The target is a DUF1488 domain-containing protein from Burkholderiales.

Target sequence: MEISFPNLVMPKVTAMGTISFQTLVDGEYIWCEISCEALRDHFGAHSMDGNDLLYSFHMSKEEILQTARNYLELNGGRPVLLMAVNFK

Starting antibody Fv, numbered sequentially along each chain: VH: QVQLKESGPGLVAPSQSLSITCTVSGFSLRDYTVHWVRQPPGKGLEWLGVIDLFGRTEYNSALMSRLSINRDNSKSQVFLKLNSLQTDDTAIYYCAREDHAIPFYLSYWGQGTLVTVSA VL: DIQMTQSPASLSASVGETVTITCRASENINIWLAWYQHKQGKSPQLLVYNADNLAEGVPSRFSGSGSGTQFSLKINSLQPEDFGSYYCQHVWSSPYTFGGGTKLEIK

A model of the two together, with the target as the first chain:
């Protein structure tokens, strides 16, 4: 399974208060998400404000994307919602 | 081939509840986010709500007290329920699916079903 | 809620003309704006996503532009099949509201 995270489309705050980010799995585009709780609990977000969430995502992108990669490999390449419990 | 088809009651009395079923084919519903949109006669499009592939929902704030959206992935169906109907709930109701490459946007639409709320 | 003000509400034009439809958001929505075409008796069809990207199969005579609060849909060299209604929609935050629509009629 080949997984990458293109920078062609910016991450987006969703209607559900998560950050959605573009993912490429075996040549197919999908989008994965990280919860606001995970960003606040583990990555320094201070509020539910979309700009604060996006900033926190950007500052910790490497760890978030590596965690997404791990769960994508476990679930067979289906979209992943990263929750606070998915981080140590 | 991606298809969505709405099925509703046609005519419903005020104060009753509306139930519409969106039946999908050509894709596995469990992997997709579905929205509901309506268009009252002579008016524009109105976004009603969304149910994502994780089962989470968001609703139009104007309707959220009366509206619920559910899904049954094993039946390839998404359900809209609107309670306490009024005549201004008369509209064509659509379900629409996102595309994985361009999420959030309504890439595939059903044909729509007309629901008339009249005494 | 974010309000989408679309103008004009209706527009008459001849085949071959170029028209521009505008959409204004009450708050900054960055690029998270779509345009849809809706012809009488048919389902809406996505034309533009992310403000300026054409959806698959959409003719190049359509173009979207804008960011922040001001957006436009431009249709160059109108064809007979382009007459109908057009709607913008933001997808920045819930609710994902539509503009009021623009009805494009043949002159």
């Amino acid at each position: 399974m080949e997984i990458s995270f293109p920078n062609l489309v910016m991450p987006k705050v969703t209607a559900m208060g998560t950050i959605s980010f573009q993912t490429l799995v075996d040549g197919e585009y999908i989008w994965c998400e990280i919860s606001c709780e995970a960003l606040r609990d583990h990555f320094g977000a201070h509020s539910m404000d979309g700009n604060d969430l996006l900033y926190s995502f950007h500052m910790s992108k490497e760890e978030i994307l590596q965690t997404a990669r791990n769960y994508l490999e476990l679930n067979g390449g289906r979209p992943v919602l990263l929750m606070a419990v998915n981080f140590k | 081939q991606v298809q969505l088809k709405e099925s509703g009651p046609g005519l419903v009395a005020p104060s009753q509840s509306l139930s519409i079923t969106c039946t999908v084919s050509g894709f596995s519903l469990r992997d997709y986010t579905v929205h509901w949109v309506r268009q009252p006669p002579g008016k524009g499009l109105e976004w009603l709500g969304v149910i994502d592939l994780f089962g989470r929902t968001e609703y139009n704030s104007a309707l959220m007290s009366r509206l619920s959206i559910n899904r049954d992935n094993s039946k390839s169906q998404v359900f809209l329920k609107l309670n306490s109907l009024q005549t201004d709930d008369t509209a064509i109701y659509y379900c629409a699916r996102e595309d994985h490459a361009i999420p959030f946007y309504l890439s595939y639409w059903g044909q729509g079903t007309l629901v008339t709320v009249s005494a | 809620d974010i309000q989408m003000t679309q103008s004009p509400a209706s527009l008459s034009a001849s085949v071959g003309e170029t028209v521009t439809i505008t959409c204004r958001a009450s708050e900054n929505i960055n690029i998270w704006l779509a345009w849809y075409q809706h012809k009488q008796g048919k389902s809406p069809q996505l034309l533009v996503y992310n403000a300026d990207n054409l959806a698959e199969g959409v003719p190049s005579r359509f173009s979207g532009s804008g960011s922040g609060t001001q957006f436009s849909l431009k249709i160059n060299s109108l064809q007979p099949e382009d007459f109908g209604s057009y709607y913008c929609q933001h997808v920045w935050s819930s609710p994902y509201t539509f503009g009021g629509g623009t009805k494009l009629e043949i002159k």

All structures and binding outcomes here are predictions from modelled interfaces, not measurements.

## Mutant 1

Changing heavy-chain alanine 101 to serine was predicted to weaken binding greatly. In CDR-H3, the Ala101 backbone had hydrogen-bonded to target Trp31. Serine lost that bond and only grazed target Gln22, suggesting that even an added hydroxyl fitted poorly.

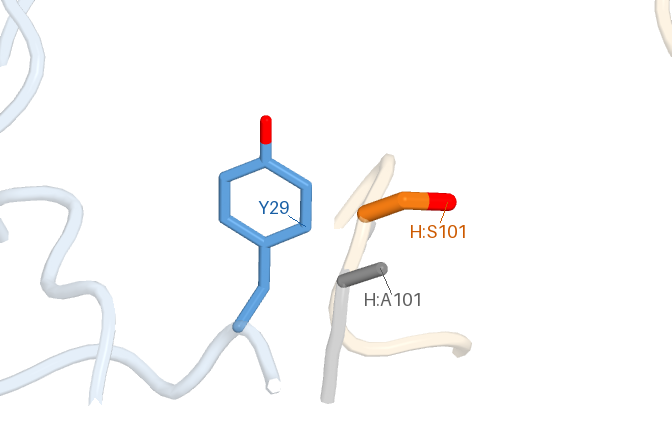
Heavy-chain alanine 101 to serine near target Tyr29, with the old side chain gray, the new one orange and target residues blue. Each close-up shows one of several predicted models, with close polar atoms joined by dashes; the text goes by what most predictions agree on, which may be fewer bonds.

## Mutant 2

Heavy-chain phenylalanine 54 to isoleucine and arginine 56 to glycine were combined with light-chain valine 91 to leucine and tyrosine 96 to asparagine. The mutant ranked far worse and could not be placed reliably on the target.

In CDR-H2, Phe54 had covered target Pro79, Val80 and Leu81, while Arg56 formed a salt bridge with target Glu33. In CDR-L3, Val91 and Tyr96 had met target Lys12 and Ala15, respectively. Glycine cannot make that salt bridge, but no single mutation could be blamed.

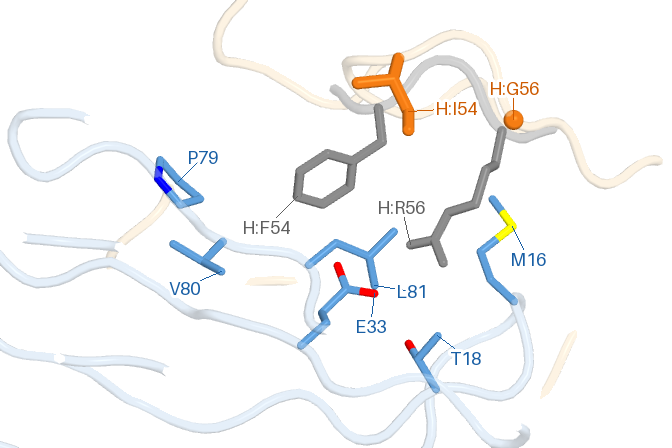
Heavy-chain phenylalanine 54 to isoleucine and arginine 56 to glycine, overlaid on the template pose near target Met16, Glu33 and Pro79 to Leu81.

## Mutant 3

With heavy-chain alanine 101 to leucine, the modelled interface deteriorated sharply. No dependable pose remained to show the backbone bond to target Trp31. Both a polar and a hydrophobic replacement had now fared badly, so space was probably limiting.

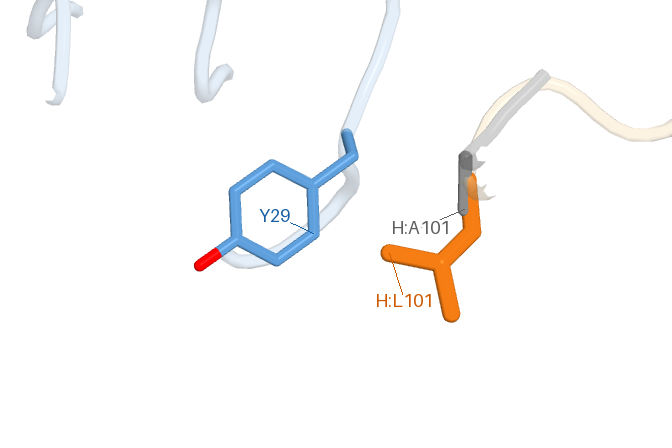
Heavy-chain alanine 101 to leucine beside target Tyr29.

## Mutant 4

Heavy-chain proline 103 to phenylalanine was predicted to destabilize the complex severely. This CDR-H3 proline had rested against target Trp31. The mutant's placement was uncertain, but a large aromatic ring may have crowded the loop.

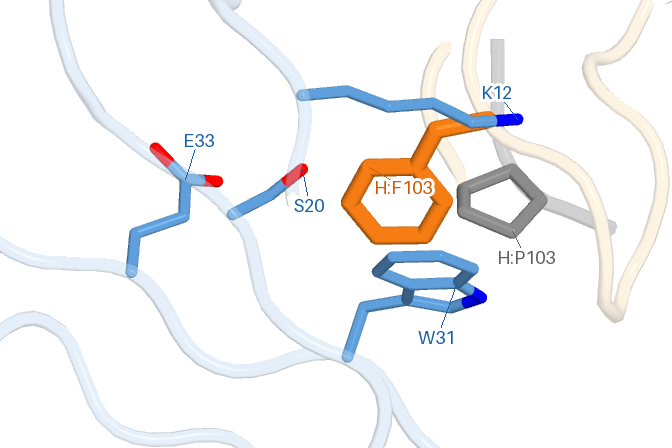
Heavy-chain proline 103 to phenylalanine near target Lys12, Ser20, Trp31 and Glu33.

## Mutant 5

Light-chain tryptophan 92 to tyrosine ranked far worse. The backbone of this CDR-L3 residue had hydrogen-bonded to target Lys12, and the mutant gave no trustworthy pose. Tyrosine has the same backbone atoms, so that contact does not explain the result.

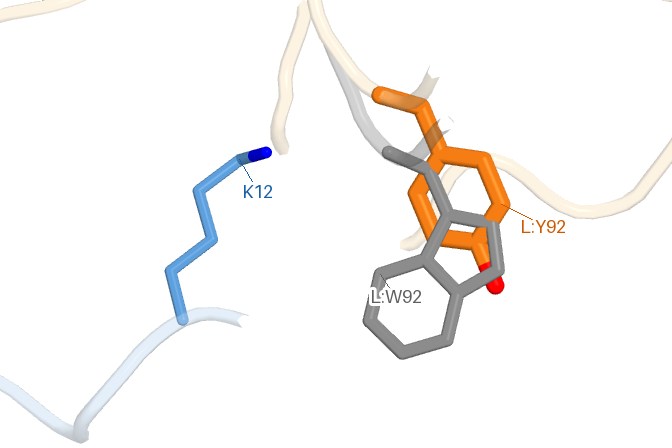
Light-chain tryptophan 92 to tyrosine beside target Lys12.

## Mutant 6

Together, heavy-chain arginine 30 to lysine, arginine 56 to lysine, threonine 57 to serine and phenylalanine 104 to lysine were predicted to be very harmful. The docking became unreliable.

Arg30 had touched target Arg78, Arg56 had paired with target Glu33, and Thr57 had just reached target Met16. Phe104 had lain against target Lys12 and Thr14, so a lysine there might repel Lys12, although its effect was not isolated.

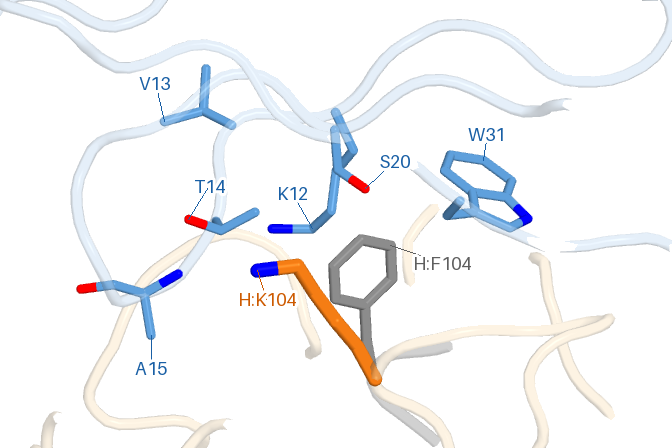
Heavy-chain phenylalanine 104 to lysine, overlaid on the template pose near target Lys12, Thr14 and Trp31.

## Mutant 7

Heavy-chain arginine 30 to tyrosine was predicted to weaken binding substantially. In CDR-H1, Arg30 had leaned on target Arg78 despite their matching charges. Removing that repulsion might have helped, yet no convincing pose emerged, and the contacts offer no clear reason.

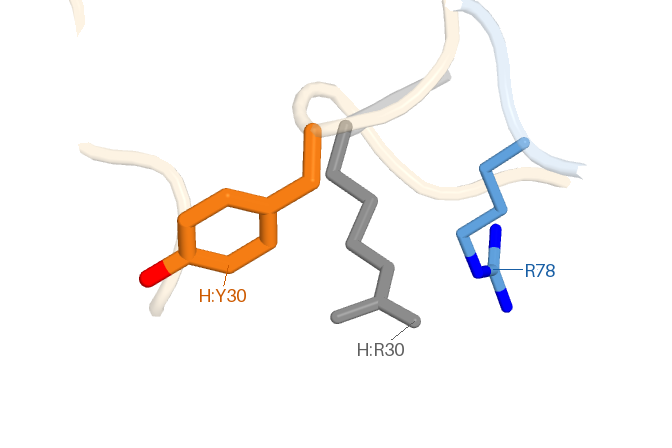
Heavy-chain arginine 30 to tyrosine beside target Arg78.

## Mutant 8

The next mutant carried heavy-chain arginine 30 to alanine, aspartate 31 to arginine, aspartate 52 to tryptophan and proline 103 to glycine. Its modelled interface deteriorated badly, leaving the pose unresolved.

Asp31 had formed a salt bridge with target Arg78, which an arginine would instead repel. Tryptophan also added bulk where Asp52 had met target Met16. Either could have hurt, but their effects could not be separated from the other mutations.

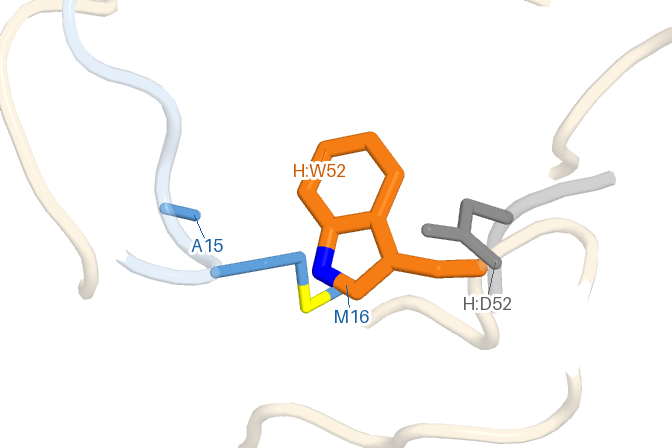
Heavy-chain aspartate 52 to tryptophan, overlaid on the template pose near target Ala15 and Met16.

## Mutant 9

Heavy-chain phenylalanine 104 to aspartate was predicted to strengthen binding greatly, and this mutant became the template. Phenylalanine had simply packed against target Lys12 and Thr14, whereas aspartate kept contact with Lys12 and formed a salt bridge with it. Charge pairing probably suited this spot better than hydrophobic bulk.

Elsewhere, heavy-chain Leu53 and Glu98 reached target Trp31, while light-chain Trp92 lost its backbone bond to Lys12.

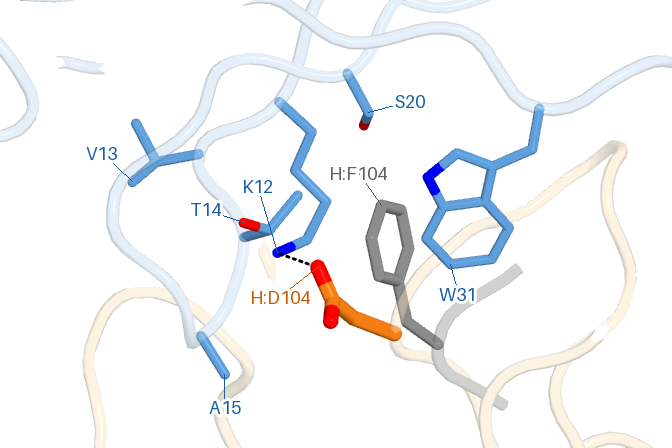
Heavy-chain phenylalanine 104 to aspartate near target Lys12, Thr14 and Trp31.

## Mutant 10

Heavy-chain proline 103 to glycine, now without the other mutations of mutant 8, was predicted to stabilize the complex and joined Asp104 in the template. Proline had pressed against target Ser20 and Trp31, while glycine hardly reached Trp31.

Heavy-chain Leu53 and Glu98 lost their Trp31 contacts, but the backbone of heavy-chain His100 gained hydrogen bonds to target Gln22 and Trp31. A smaller, more flexible residue may have let CDR-H3 settle, consistent with phenylalanine's poor showing here.

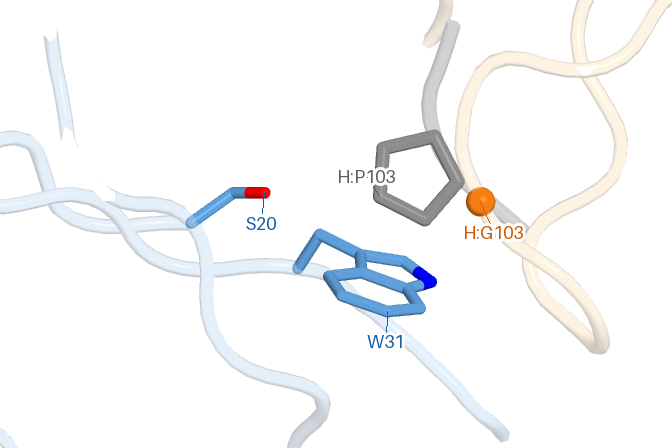
Heavy-chain proline 103 to glycine near target Ser20 and Trp31.

## Mutant 11

Light-chain asparagine 30 to tyrosine ranked worse, so the template was retained. The CDR-L1 asparagine had no consistent target contact, whereas tyrosine packed against target Asn51 and hydrogen-bonded to it. Meanwhile, heavy-chain Arg30 lost contact with target Arg78. These shifts do not clearly explain the decline.

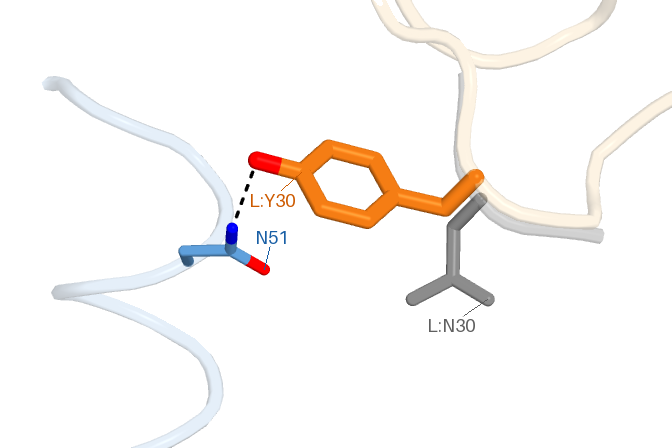
Light-chain asparagine 30 to tyrosine beside target Asn51.

## Mutant 12

Heavy-chain arginine 30 to serine, aspartate 31 to leucine and phenylalanine 54 to glycine, plus light-chain tyrosine 96 to histidine, were predicted to destabilize the complex severely. No credible pose was found.

The mutations removed the side chains that met target Arg78 and the ring covering target Pro79 to Leu81. They also shortened Tyr96, which had hydrogen-bonded to target Lys12 and the Ala15 backbone. Any of these losses may have contributed.

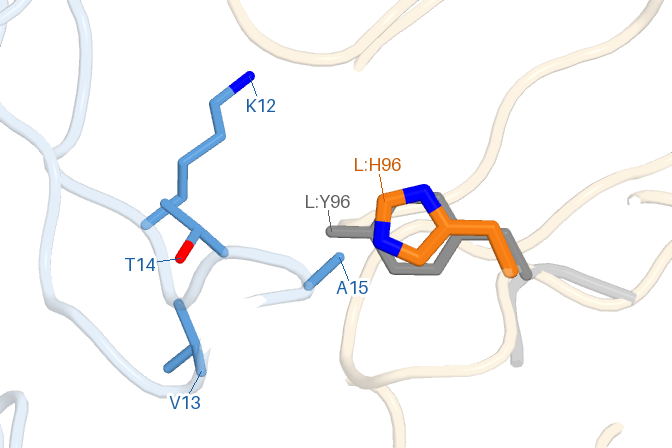
Light-chain tyrosine 96 to histidine near target Lys12 to Ala15.

## Mutant 13

Heavy-chain aspartate 52 to asparagine was predicted to be harmful. Asparagine kept the contact with target Met16 and removed a negative charge close to target Glu33. However, heavy-chain Arg56 lost its salt bridge to Glu33, suggesting that Asp52 helped position this CDR-H2 neighbour.

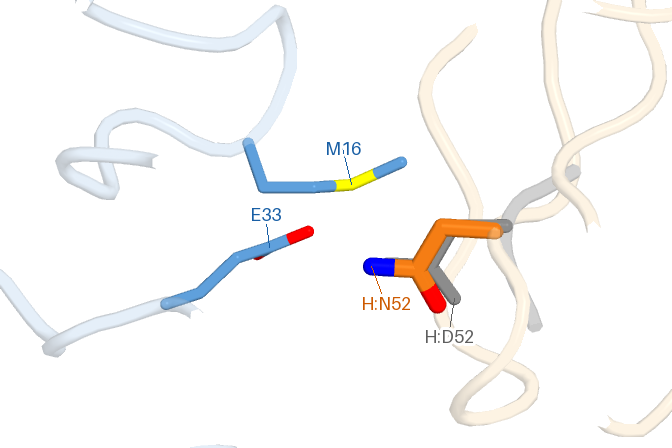
Heavy-chain aspartate 52 to asparagine near target Met16 and Glu33.

## Mutant 14

Heavy-chain threonine 57 to isoleucine and histidine 100 to arginine came with light-chain asparagine 30 to tyrosine and serine 93 to glycine. The modelled interface improved, and all four entered the template.

Ile57, like threonine, only brushed target Met16. Arg100 gave up histidine's hydrogen bonds to target Gln22, Tyr29 and Trp31, but kept contact with Ile30 and reached Pro79. On the light chain, Tyr30 lay against target Met10 and hydrogen-bonded to Asn51. Gly93 made a backbone-to-backbone hydrogen bond with target Val13, where serine had made no lasting contact.

No mutation can take the credit alone. Tyr30 had ranked worse by itself, so it either depended on its companions or was outweighed by them.

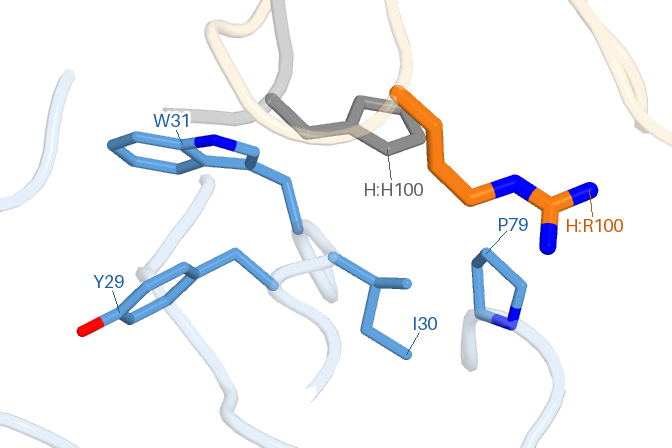
Heavy-chain histidine 100 to arginine near target Tyr29, Ile30, Trp31 and Pro79.

## Mutant 15

Light-chain valine 91 to isoleucine was predicted to be harmless but no more helpful, and the template stayed. Both residues packed against target Lys12 and hydrogen-bonded to it through their backbone, so the extra carbon apparently added little.

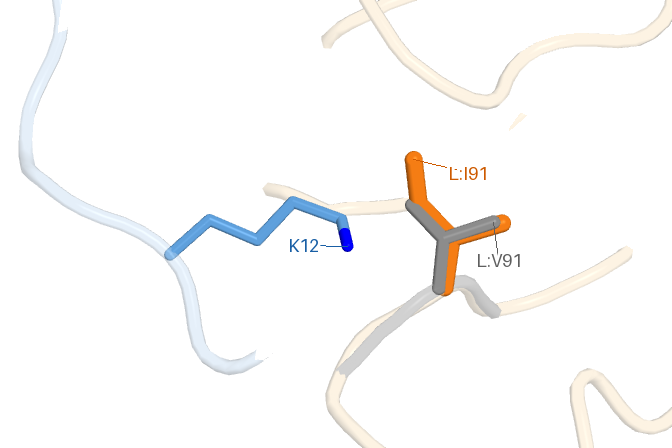
Light-chain valine 91 to isoleucine beside target Lys12.

## What the predictions favor

Mutant 14 was the best design, ranking far above the start with a confidently modelled interface. It carried heavy-chain Ile57, Arg100, Gly103 and Asp104, and light-chain Tyr30 and Gly93.

Final sequence: VH: QVQLKESGPGLVAPSQSLSITCTVSGFSLRDYTVHWVRQPPGKGLEWLGVIDLFGRIEYNSALMSRLSINRDNSKSQVFLKLNSLQTDDTAIYYCAREDRAIGDYLSYWGQGTLVTVSA VL: DIQMTQSPASLSASVGETVTITCRASENIYIWLAWYQHKQGKSPQLLVYNADNLAEGVPSRFSGSGSGTQFSLKINSLQPEDFGSYYCQHVWGSPYTFGGGTKLEIK

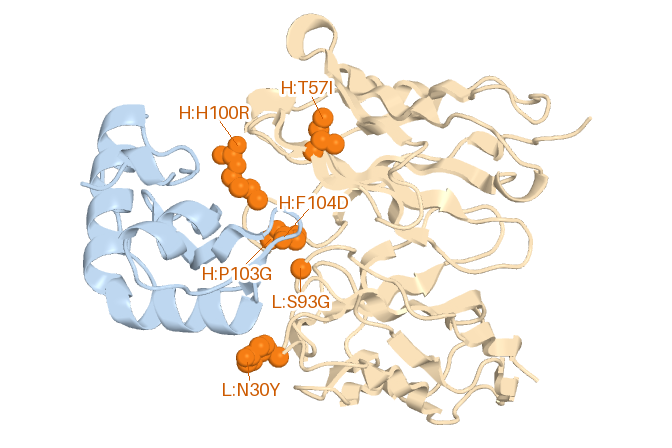
The final complex, with the target pale blue, the antibody pale orange and side chains that differ from the start as orange spheres.

The predictions most clearly favored an acidic side chain at heavy-chain 104, paired with target Lys12. Near target Trp31, they favored small heavy-chain residues: alanine at 101 and glycine at 103.

The best model also used heavy-chain Phe54 to cover the hydrophobic Pro79 to Leu81 patch and Arg56 to pair with target Glu33, though neither was mutated alone. Light-chain Trp32, Trp92 and Tyr96 supplied aromatic contacts around target Lys12, where light-chain 91 accepted valine or isoleucine.

The predictions argued against adding bulk at heavy-chain 101 or 103, neutralizing heavy-chain Asp52, and placing tyrosine at heavy-chain 30 or light-chain 92.